# Side-chain swaps in a minibinder against BrxF

The target was the BREX-3 system P-loop-containing protein BrxF from Chloroflexota.

Target sequence: MHGSSIDETALDTAVSHFLASSPYHACLFLIHPEILRLKTAVSHLNRVYNWPTFSVGLELSQALLPIAPKQRSRQANRILPKLVKDYAPGPLLCADIDLLFEPSLSLDPLMLLRQISRQVTLVVGWPGTYQNGILAYAVPEHAHYRTWDSPDLCDHCLFPL

Starting binder sequence: MIKKIGDEDLRLLKIIAFNYFKHLEEKLGRKLSKEEAKKKFKKLLKKYNFELDNFDETLDKFYEEFKKLQ

The predicted pose of the binder on its target:
């Protein structure tokens, strides 16, 4: 059939539970190390729920380009919430988030997304893993690999694909 | 005369190029040729008044790296 299948029923159920739980930080993380799997999941939700998709890599990088390199870290913290706010109340499907992990931007991607999710419901494609209470971005061999031990997220906010 | 490009500018430009090429291929439903990708990216950068010397070599590298990730 295809090389990046997902369990659409399980995904739809996870989304329903997330929305019903009404968390204060309304951010659902769809977690998988393979980008194509994340893209398939986001595309499914876009088709089924007609929710808009927002490419962080495309939108934020274009906004940062005219900004002097030394100011990009501080400006990224201000700009991303501003760009996403246009989609309030959501849900908004956030994809291509690798830029948030660039060391030169000095961001805390999890904290930033949680803070935005107070005003815009987010469903985020997260390229990484969630195992034994540890949320990871990327794989250990990756130059920007990063982990959060026991992240402060509700049970319904994390869904491994 | 020749503009200096810092490493952080080059990294950001590569990120823009990769996401833009991916976006274009999805919109068109087909792969981009090298010439098509370079032309489209140059047009995008003009919109932001961003100017590079030795731009073709840099774009060739971006395109070739993008193709390897496919």
């Amino acid at each position: 059939m295809h090389g990046s299948s997902i369990d659409e029923t399980a995904l739809d159920t996870a989304v329903s539970h997330f929305l019903a739980s009404s968390p204060y930080h309304a951010c659902l993380f769809l977690i998988h190390p393979e980008i194509l799997r994340l893209k398939t999941a986001v595309s499914h939700l876009n088709r089924v729920y007609n929710w808009p998709t927002f490419s962080v890599g495309l939108e934020l990088s274009q906004a940062l380009l005219p900004i002097a390199p030394k100011q990009r870290s501080r400006q990224a913290n201000r700009i991303l919430p501003k760009l996403v706010k246009d989609y309030a109340p959501g849900p908004l499907l956030c994809a291509d988030i690798d830029l948030l992990f660039e060391p030169s931007l000095s961001l805390d991607p999890l904290m930033l997304l949680r803070q935005i999710s107070r005003q815009v419901t987010l469903v985020v494609g997260w390229p990484g893993t969630y195992q034994n209470g540890i949320l990871a971005y990327a794989v250990p061999e990756h130059a920007h690999y990063r982990t959060w031990d026991s992240p402060d997220l509700c049970d319904h906010c994390l869904f491994p694909l | 005369m020749i503009k200096k490009i810092g490493d952080e500018d080059l990294r950001l430009l590569k990120i823009i190029a990769f996401n833009y090429f991916k976006h274009l291929e999805e919109k068109l439903g087909r792969k981009l040729s090298k010439e098509e990708a370079k032309k489209k990216f140059k047009k995008l950068l003009k919109k932001y008044n961003f100017e590079l010397d030795n731009f073709d070599e840099t774009l060739d590298k971006f395109y070739e790296e993008f193709k390897k990730l496919q």

Every structure and binding outcome described here was computed rather than measured.

## 1. Asp9Val/Ile15Lys

Asp9Val/Ile15Lys, in the binder's first helix, was predicted to be deleterious relative to the starting design. Asp9 had formed a salt bridge with target Arg72, and Ile15 had rested against target Leu99 and Glu102. The variant could not be placed reliably. Valine cannot form a salt bridge, and lysine would bring a charge beside a leucine, so either swap may have been responsible.

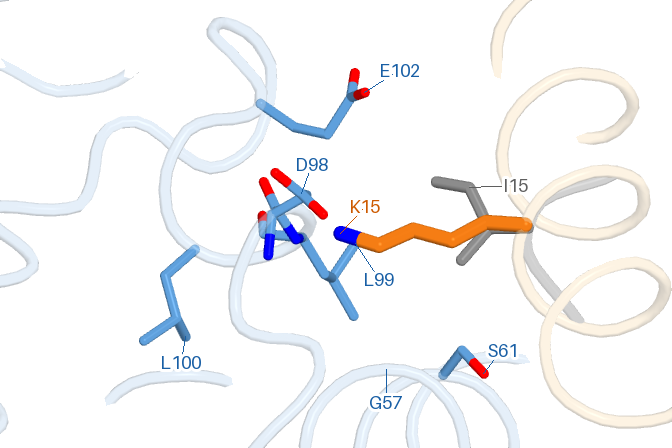
Ile15Lys overlaid on the earlier pose near target Leu99 and Glu102, with the old side chain gray, the new one orange and target residues blue. Only one of the repeated predictions is pictured each time, with dashes for its possible hydrogen bonds; the text counts only contacts that most of the models share.

## 2. Glu8Ile/Leu12Ser

Glu8Ile/Leu12Ser gave a poorer predicted binder than the starting design. In the first helix, Glu8 had lain against target Pro69, while Leu12 had nestled among target Ser61, Leu64, Leu65 and Arg72. No dependable binding arrangement emerged. A small, polar serine would probably leave that largely nonpolar site unfilled, although the swap at position 8 may also have contributed.

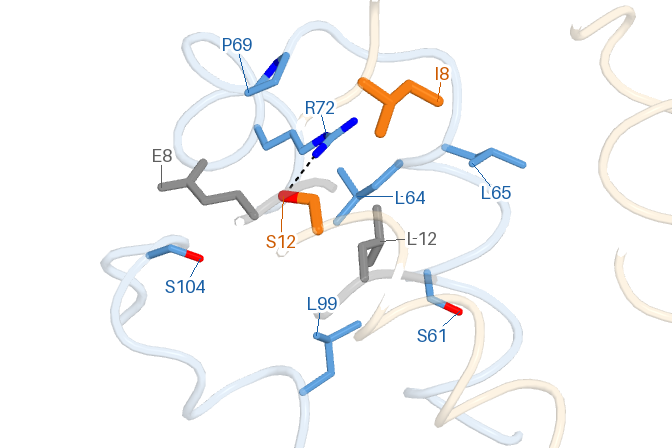
Leu12Ser and Glu8Ile with target Leu64, Leu65, Pro69 and Arg72.

## 3. Leu12Lys/Tyr48Ser

Leu12Lys/Tyr48Ser was computed to be strongly unfavorable. Leu12 and the second helix's Tyr48 had both touched target Leu65, with Tyr48 also reaching target Gln62. The variant's position on the target was uncertain. Lysine would put a positive charge near the target's leucines and Arg72, while serine would remove a broad aromatic surface, plausibly stripping Leu65 of nonpolar cover from both helices.

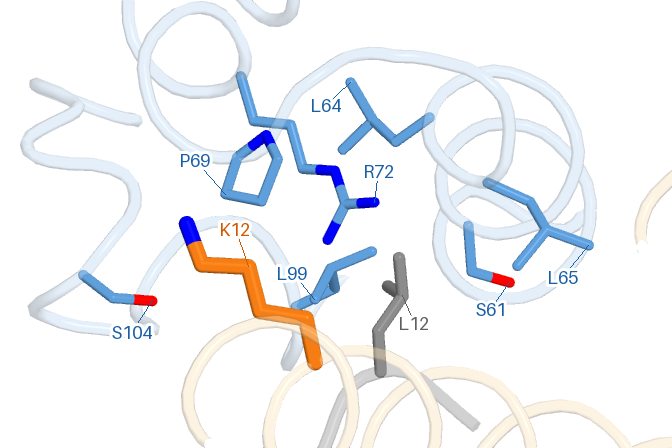
Leu12Lys with target Ser61, Leu64, Leu65 and Arg72.

## 4. Met1Ser/Leu44Ile

Met1Ser/Leu44Ile was predicted to be highly beneficial and became the working design. Neither the old nor the new N-terminal residue engaged the target consistently. In the second helix, Leu44 had only grazed target Gln62, and Ile44 had no persistent contact.

Elsewhere, binder Leu12 gained target Leu99, Ile15 exchanged target Glu102 for Gly57, and Arg11 settled against Glu102. Binder Asn19 lost target Gly57, and Lys22 lost its salt bridge to target Asp96. These rearrangements did not readily explain so large a gain.

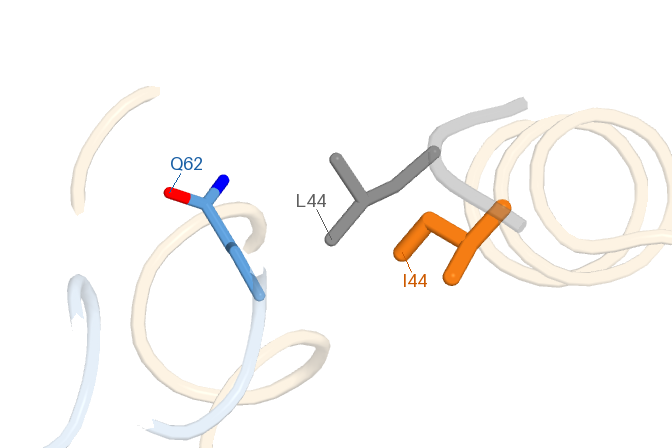
Leu44Ile with target Gln62.

## 5. Arg11Lys/Phe50Tyr

Arg11Lys/Phe50Tyr was expected to hurt binding and was not kept. Arg11, in the first helix, had leaned on target Glu102 and formed a salt bridge with it, while the loop residue Phe50 had touched target Leu65. The binder shifted, and neither replacement held a stable contact. Lysine preserves the positive charge, so the added tyrosine hydroxyl beside a nonpolar surface was a plausible, though unproven, cause.

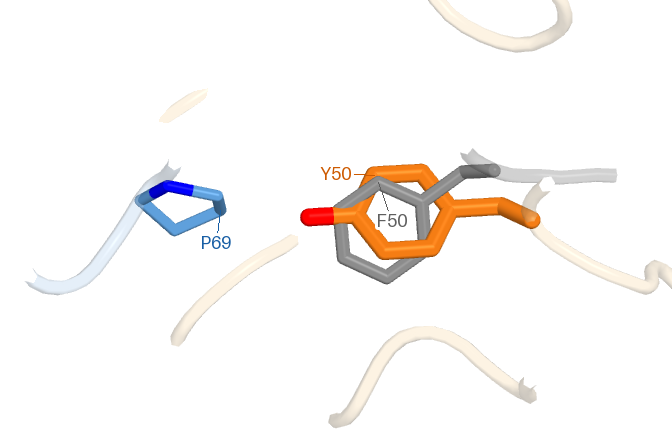
Phe50Tyr near target Pro69, with the earlier binder overlaid on the new pose.

## 6. Asn19Ser/Tyr48Phe

Asn19Ser/Tyr48Phe produced a better predicted binder, and both swaps were carried into the working design. Ser19, in the first helix, preserved the asparagine's contact with target Leu58. Tyr48 had by this stage touched only target Leu65, whereas Phe48 also reached Gln62 and Pro66. Removing the hydroxyl may have let the ring sit more fully against this patch, although its contribution could not be separated from that of Ser19.

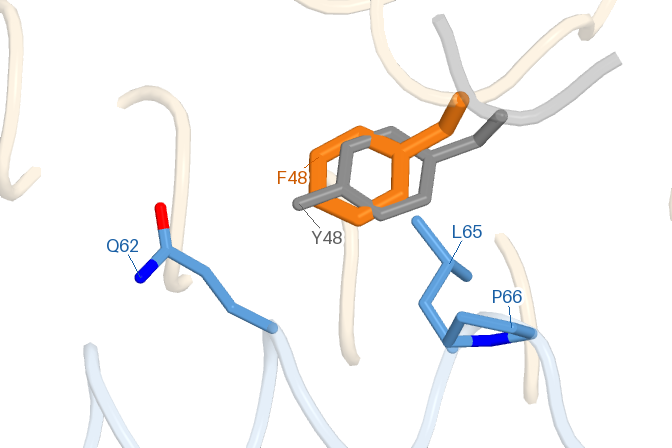
Tyr48Phe with target Gln62, Leu65 and Pro66.

## 7. Arg11Gly/Tyr20Phe

Arg11Gly/Tyr20Phe was computed to be markedly unfavorable. Glycine abolished the salt bridge to target Glu102 and may also have loosened the first helix. In that same helix, Tyr20 had covered target Leu58 and hydrogen-bonded to target Gln62, but Phe20 did neither.

Binder Phe48 also came away from target Gln62, Leu65 and Pro66. A new backbone hydrogen bond between binder Glu8 and target Arg72 apparently did not compensate. Unlike the hydroxyl at position 48, the one at position 20 had been serving a polar partner.

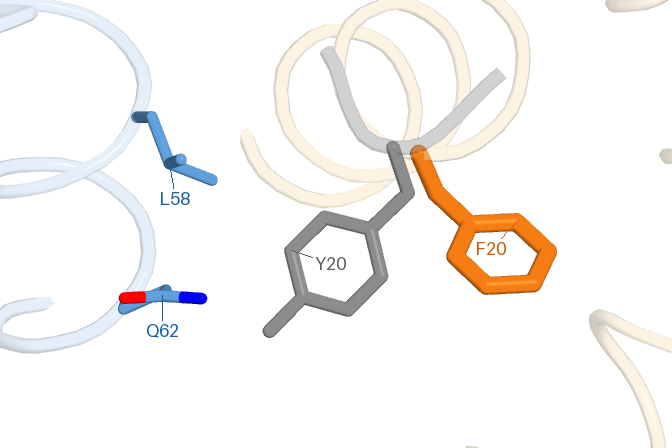
Tyr20Phe with target Leu58 and Gln62.

## 8. Arg11His/Ile15Met

Arg11His/Ile15Met was a much poorer predicted binder than the working design. His11 touched and hydrogen-bonded to target Glu102, but the salt bridge was gone, as expected of a mostly uncharged side chain. Met15 retained the isoleucine's contacts with target Gly57 and Leu99 while losing Ser61. Weaker charge pairing and a looser fit of the flexible methionine could both have mattered.

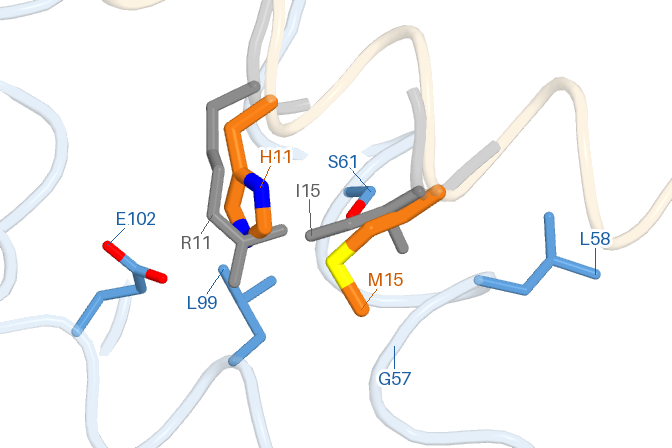
Ile15Met and Arg11His with target Gly57, Ser61, Leu99 and Glu102.

## 9. Arg11Lys/Leu13Ala

Arg11Lys/Leu13Ala was expected to help binding and became the working design. This time Lys11 maintained the salt bridge to target Glu102, showing that the lysine in design 5 was not inherently unable to do so. Ala13 gave up the leucine's contact with target Leu65, and binder Glu8 gained a hydrogen bond to target Ser104. The contact from position 13 thus seemed dispensable, and alanine suits a helix, but neither swap could be credited alone.

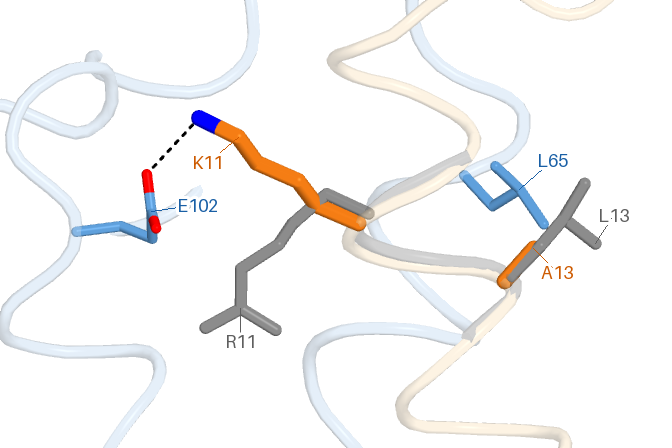
Arg11Lys and Leu13Ala with target Leu65 and Glu102.

## 10. Glu8Asp/Leu12Phe

Glu8Asp/Leu12Phe was predicted to be strongly deleterious. The binder adopted another pose, in which the shorter Asp8 reached neither of the glutamate's partners, target Pro69 and Ser104. Phe12 left the site formed by target Ser61, Leu64, Leu65, Arg72 and Leu99. It lay instead against Pro69 and Ser104, with a backbone hydrogen bond to Arg72. The rigid ring may have been too bulky for the space that leucine had filled.

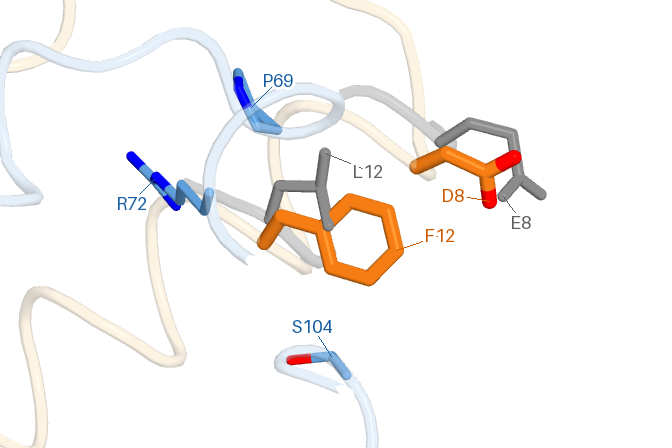
Leu12Phe and Glu8Asp with target Pro69, Arg72 and Ser104, the earlier binder overlaid on the new pose.

## 11. Glu8Arg/Leu12Pro

Glu8Arg/Leu12Pro was expected to hurt binding severely. The prediction did not settle on a credible complex to replace the one in which Glu8 met target Pro69 and Ser104 and Leu12 sat among the target's leucines. Proline probably distorted the first helix as well as removing the leucine side chain. Arginine also reversed the charge at position 8, not far from target Arg72.

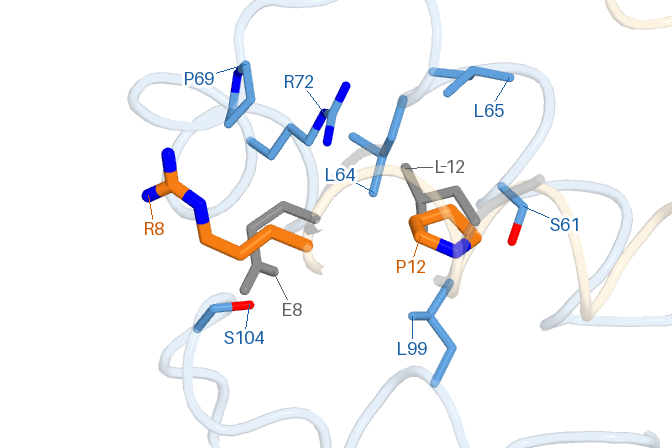
Leu12Pro and Glu8Arg overlaid on the earlier pose, with target Leu65, Pro69, Arg72 and Ser104.

## 12. Ile15Thr/Phe48Tyr

Ile15Thr/Phe48Tyr was computed to be very unfavorable. Ile15 had fitted against target Gly57, Ser61 and Leu99, whereas the smaller, more polar threonine merely brushed Leu99 and Glu102. The binder shifted, and Tyr48 kept target Pro66 but lost Gln62 and Leu65. Both swaps put hydroxyls where nonpolar side chains had fitted, and the result at position 48 agreed with the preference suggested by design 6.

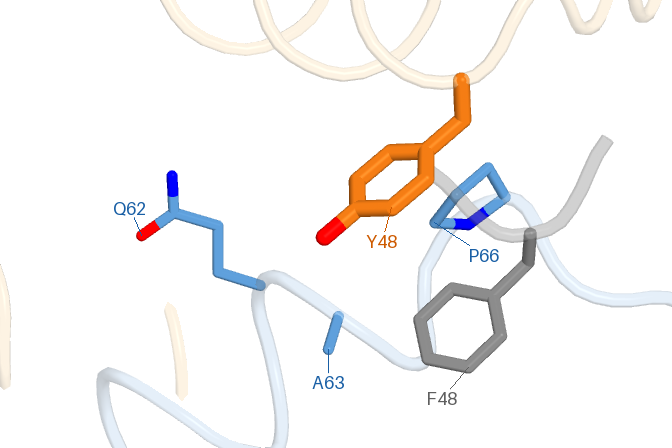
Phe48Tyr with target Gln62, Ala63 and Pro66, the earlier binder overlaid on the new pose.

## 13. Leu12Tyr/Phe50Tyr

Leu12Tyr/Phe50Tyr yielded a far poorer predicted binder. Tyr12 retained only target Arg72, losing Ser61, Leu64, Leu65 and Leu99. Tyr50 again failed to hold the phenylalanine's contact with target Leu65. Together with design 10, this suggested that aromatic rings fit poorly at position 12, although both were tested alongside another swap.

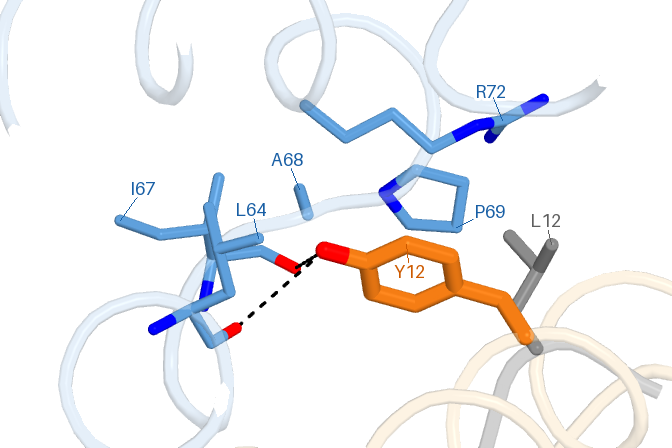
Leu12Tyr with target Leu64, Pro69 and Arg72, the earlier binder overlaid on the new pose.

## 14. Lys11His/Phe48Met

Lys11His/Phe48Met was predicted to be substantially deleterious. Histidine again traded the salt bridge with target Glu102 for a hydrogen bond and close contact. Met48 kept target Gln62 and Leu65 but missed Pro66, perhaps because it lacked the ring's breadth.

The first helix also lost the links from Glu8, Leu12 and Ile15 to target Ser104, Leu99 and Gly57, respectively. New contacts from binder Ile15, Ile16 and Ser19 to target Glu102, Leu65 and Gly57, in that order, did not appear to offset them.

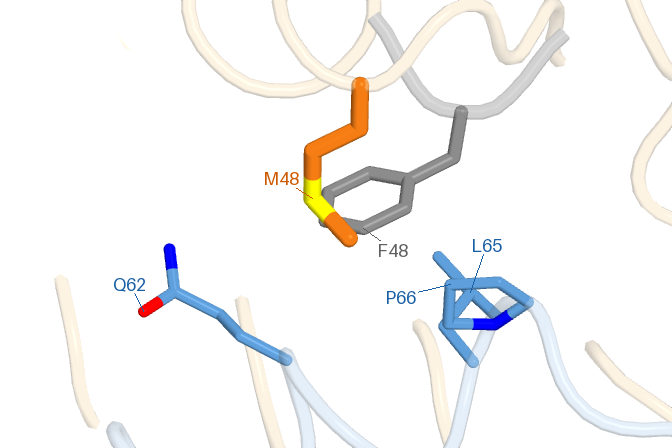
Phe48Met with target Gln62, Leu65 and Pro66.

## 15. Ile16Leu/Tyr20Asn

Ile16Leu/Tyr20Asn was computed to be unfavorable. In the first helix, Ile16 had touched target Leu58, Ser61 and Gln62, and leucine exchanged Ser61 for Leu65. The short Asn20 scarcely reached Leu58 and made no hydrogen bond to Gln62, while binder Ile15 lost target Ser61.

Binder Lys22 moved away from the like-charged target Lys39 and regained its salt bridge to Asp96. That benefit was presumably outweighed by the lost packing and hydrogen bond.

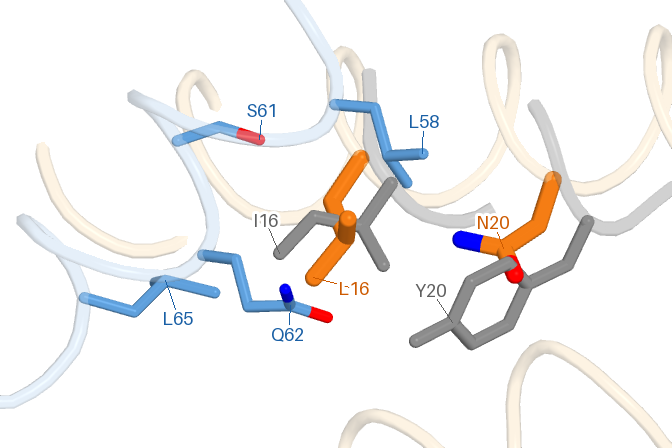
Ile16Leu and Tyr20Asn with target Leu58, Ser61, Gln62 and Leu65.

## 16. Ile16His/Phe50Leu

Ile16His/Phe50Leu was expected to hurt binding. His16 hydrogen-bonded to target Ser61 and the backbone of Leu58 and touched Gln62 and Leu65, but lacked the isoleucine's nonpolar contact with Leu58. Leu50 only skimmed target Leu65, and binder Ile15 slid from target Gly57 and Ser61 toward Glu102.

Binder Ser19 gained a hydrogen bond to target Asp96, and Glu26 met target Lys39 as Lys22 left it. The added polar interactions may not have repaid the cost of burying histidine and loosening the nonpolar fit.

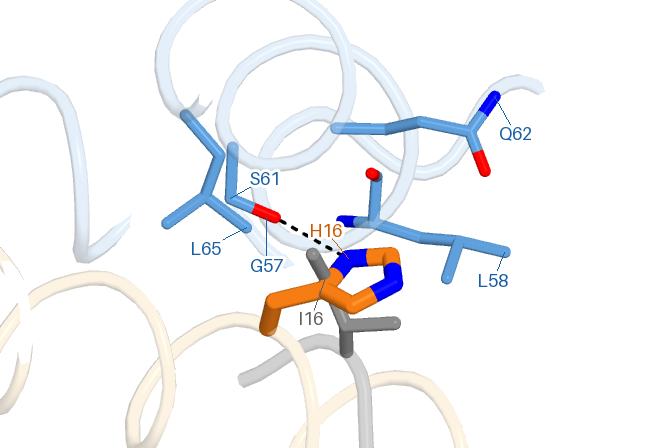
Ile16His with target Leu58, Ser61, Gln62 and Leu65.

## 17. Glu8Arg/Phe48Tyr

Glu8Arg/Phe48Tyr was a considerably poorer predicted binder. The binder sat differently on the target, and Arg8 kept neither Pro69 nor Ser104 as a partner. Tyr48 hydrogen-bonded to target Arg72 and the backbone of Leu65 and lay against Pro66 and Arg72, giving up the phenylalanine's packing against Gln62 and Leu65. The hydroxyl, the charge reversal or both may have favored this displaced arrangement.

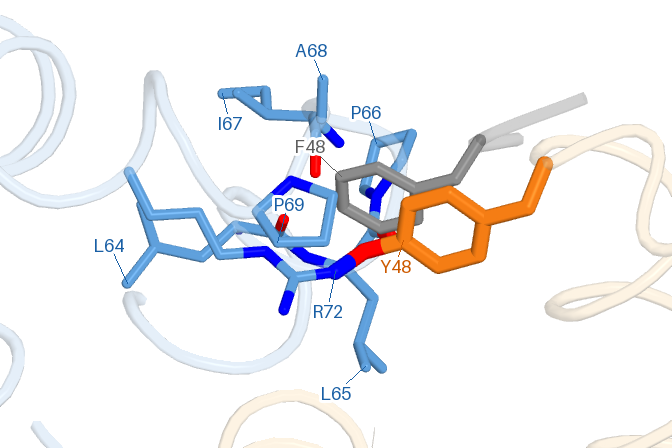
Phe48Tyr with target Leu65, Pro66 and Arg72, the earlier binder overlaid on the new pose.

## The best design and what the predictions favored

Design 9 was the best overall, carrying Met1Ser/Arg11Lys/Leu13Ala/Asn19Ser/Leu44Ile/Tyr48Phe. It was a much better predicted binder than the starting design, and its interface was modelled with confidence.

Final binder sequence: SIKKIGDEDLKLAKIIAFSYFKHLEEKLGRKLSKEEAKKKFKKILKKFNFELDNFDETLDKFYEEFKKLQ

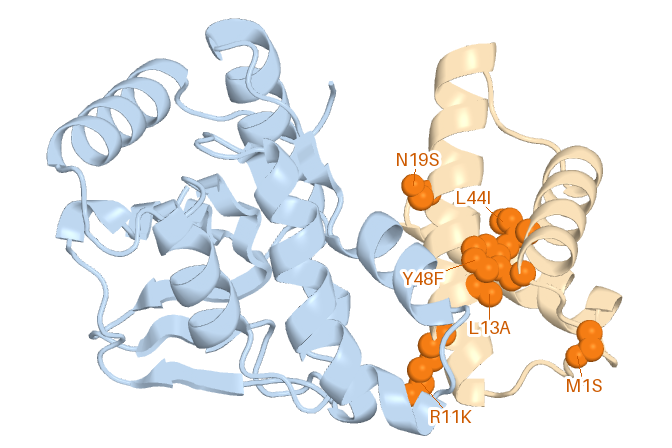
The whole final complex, with the target pale blue, the binder pale orange and side chains that differ from the start shown as orange spheres.

Because swaps always came in pairs, the preferences at individual positions remained inferences. The predictions favored an aliphatic core on the binder's first helix: Leu12 among target Ser61, Leu64, Leu65, Arg72 and Leu99, Ile15 against Gly57, Ser61 and Leu99, and Ile16 against Leu58, Ser61 and Gln62. Beside it they favored phenylalanine at binder positions 48 and 50, both covering target Leu65, with Phe48 extending to Gln62 and Pro66. Small residues sufficed at binder positions 13 and 19.

Around this core, the predictions favored polar groups able to reach a specific partner. These were binder Glu8 for target Ser104, Asp9 for Arg72, lysine or arginine at position 11 for Glu102, and Tyr20 for Gln62, with its ring on Leu58.

The predictions argued against aromatic, polar or helix-breaking residues at binder position 12, departures from isoleucine at 15 and 16, tyrosine at 48 or 50, and loss of the positive charge at 11. Extra hydrogen bonds did not rescue designs that gave up their close nonpolar fit.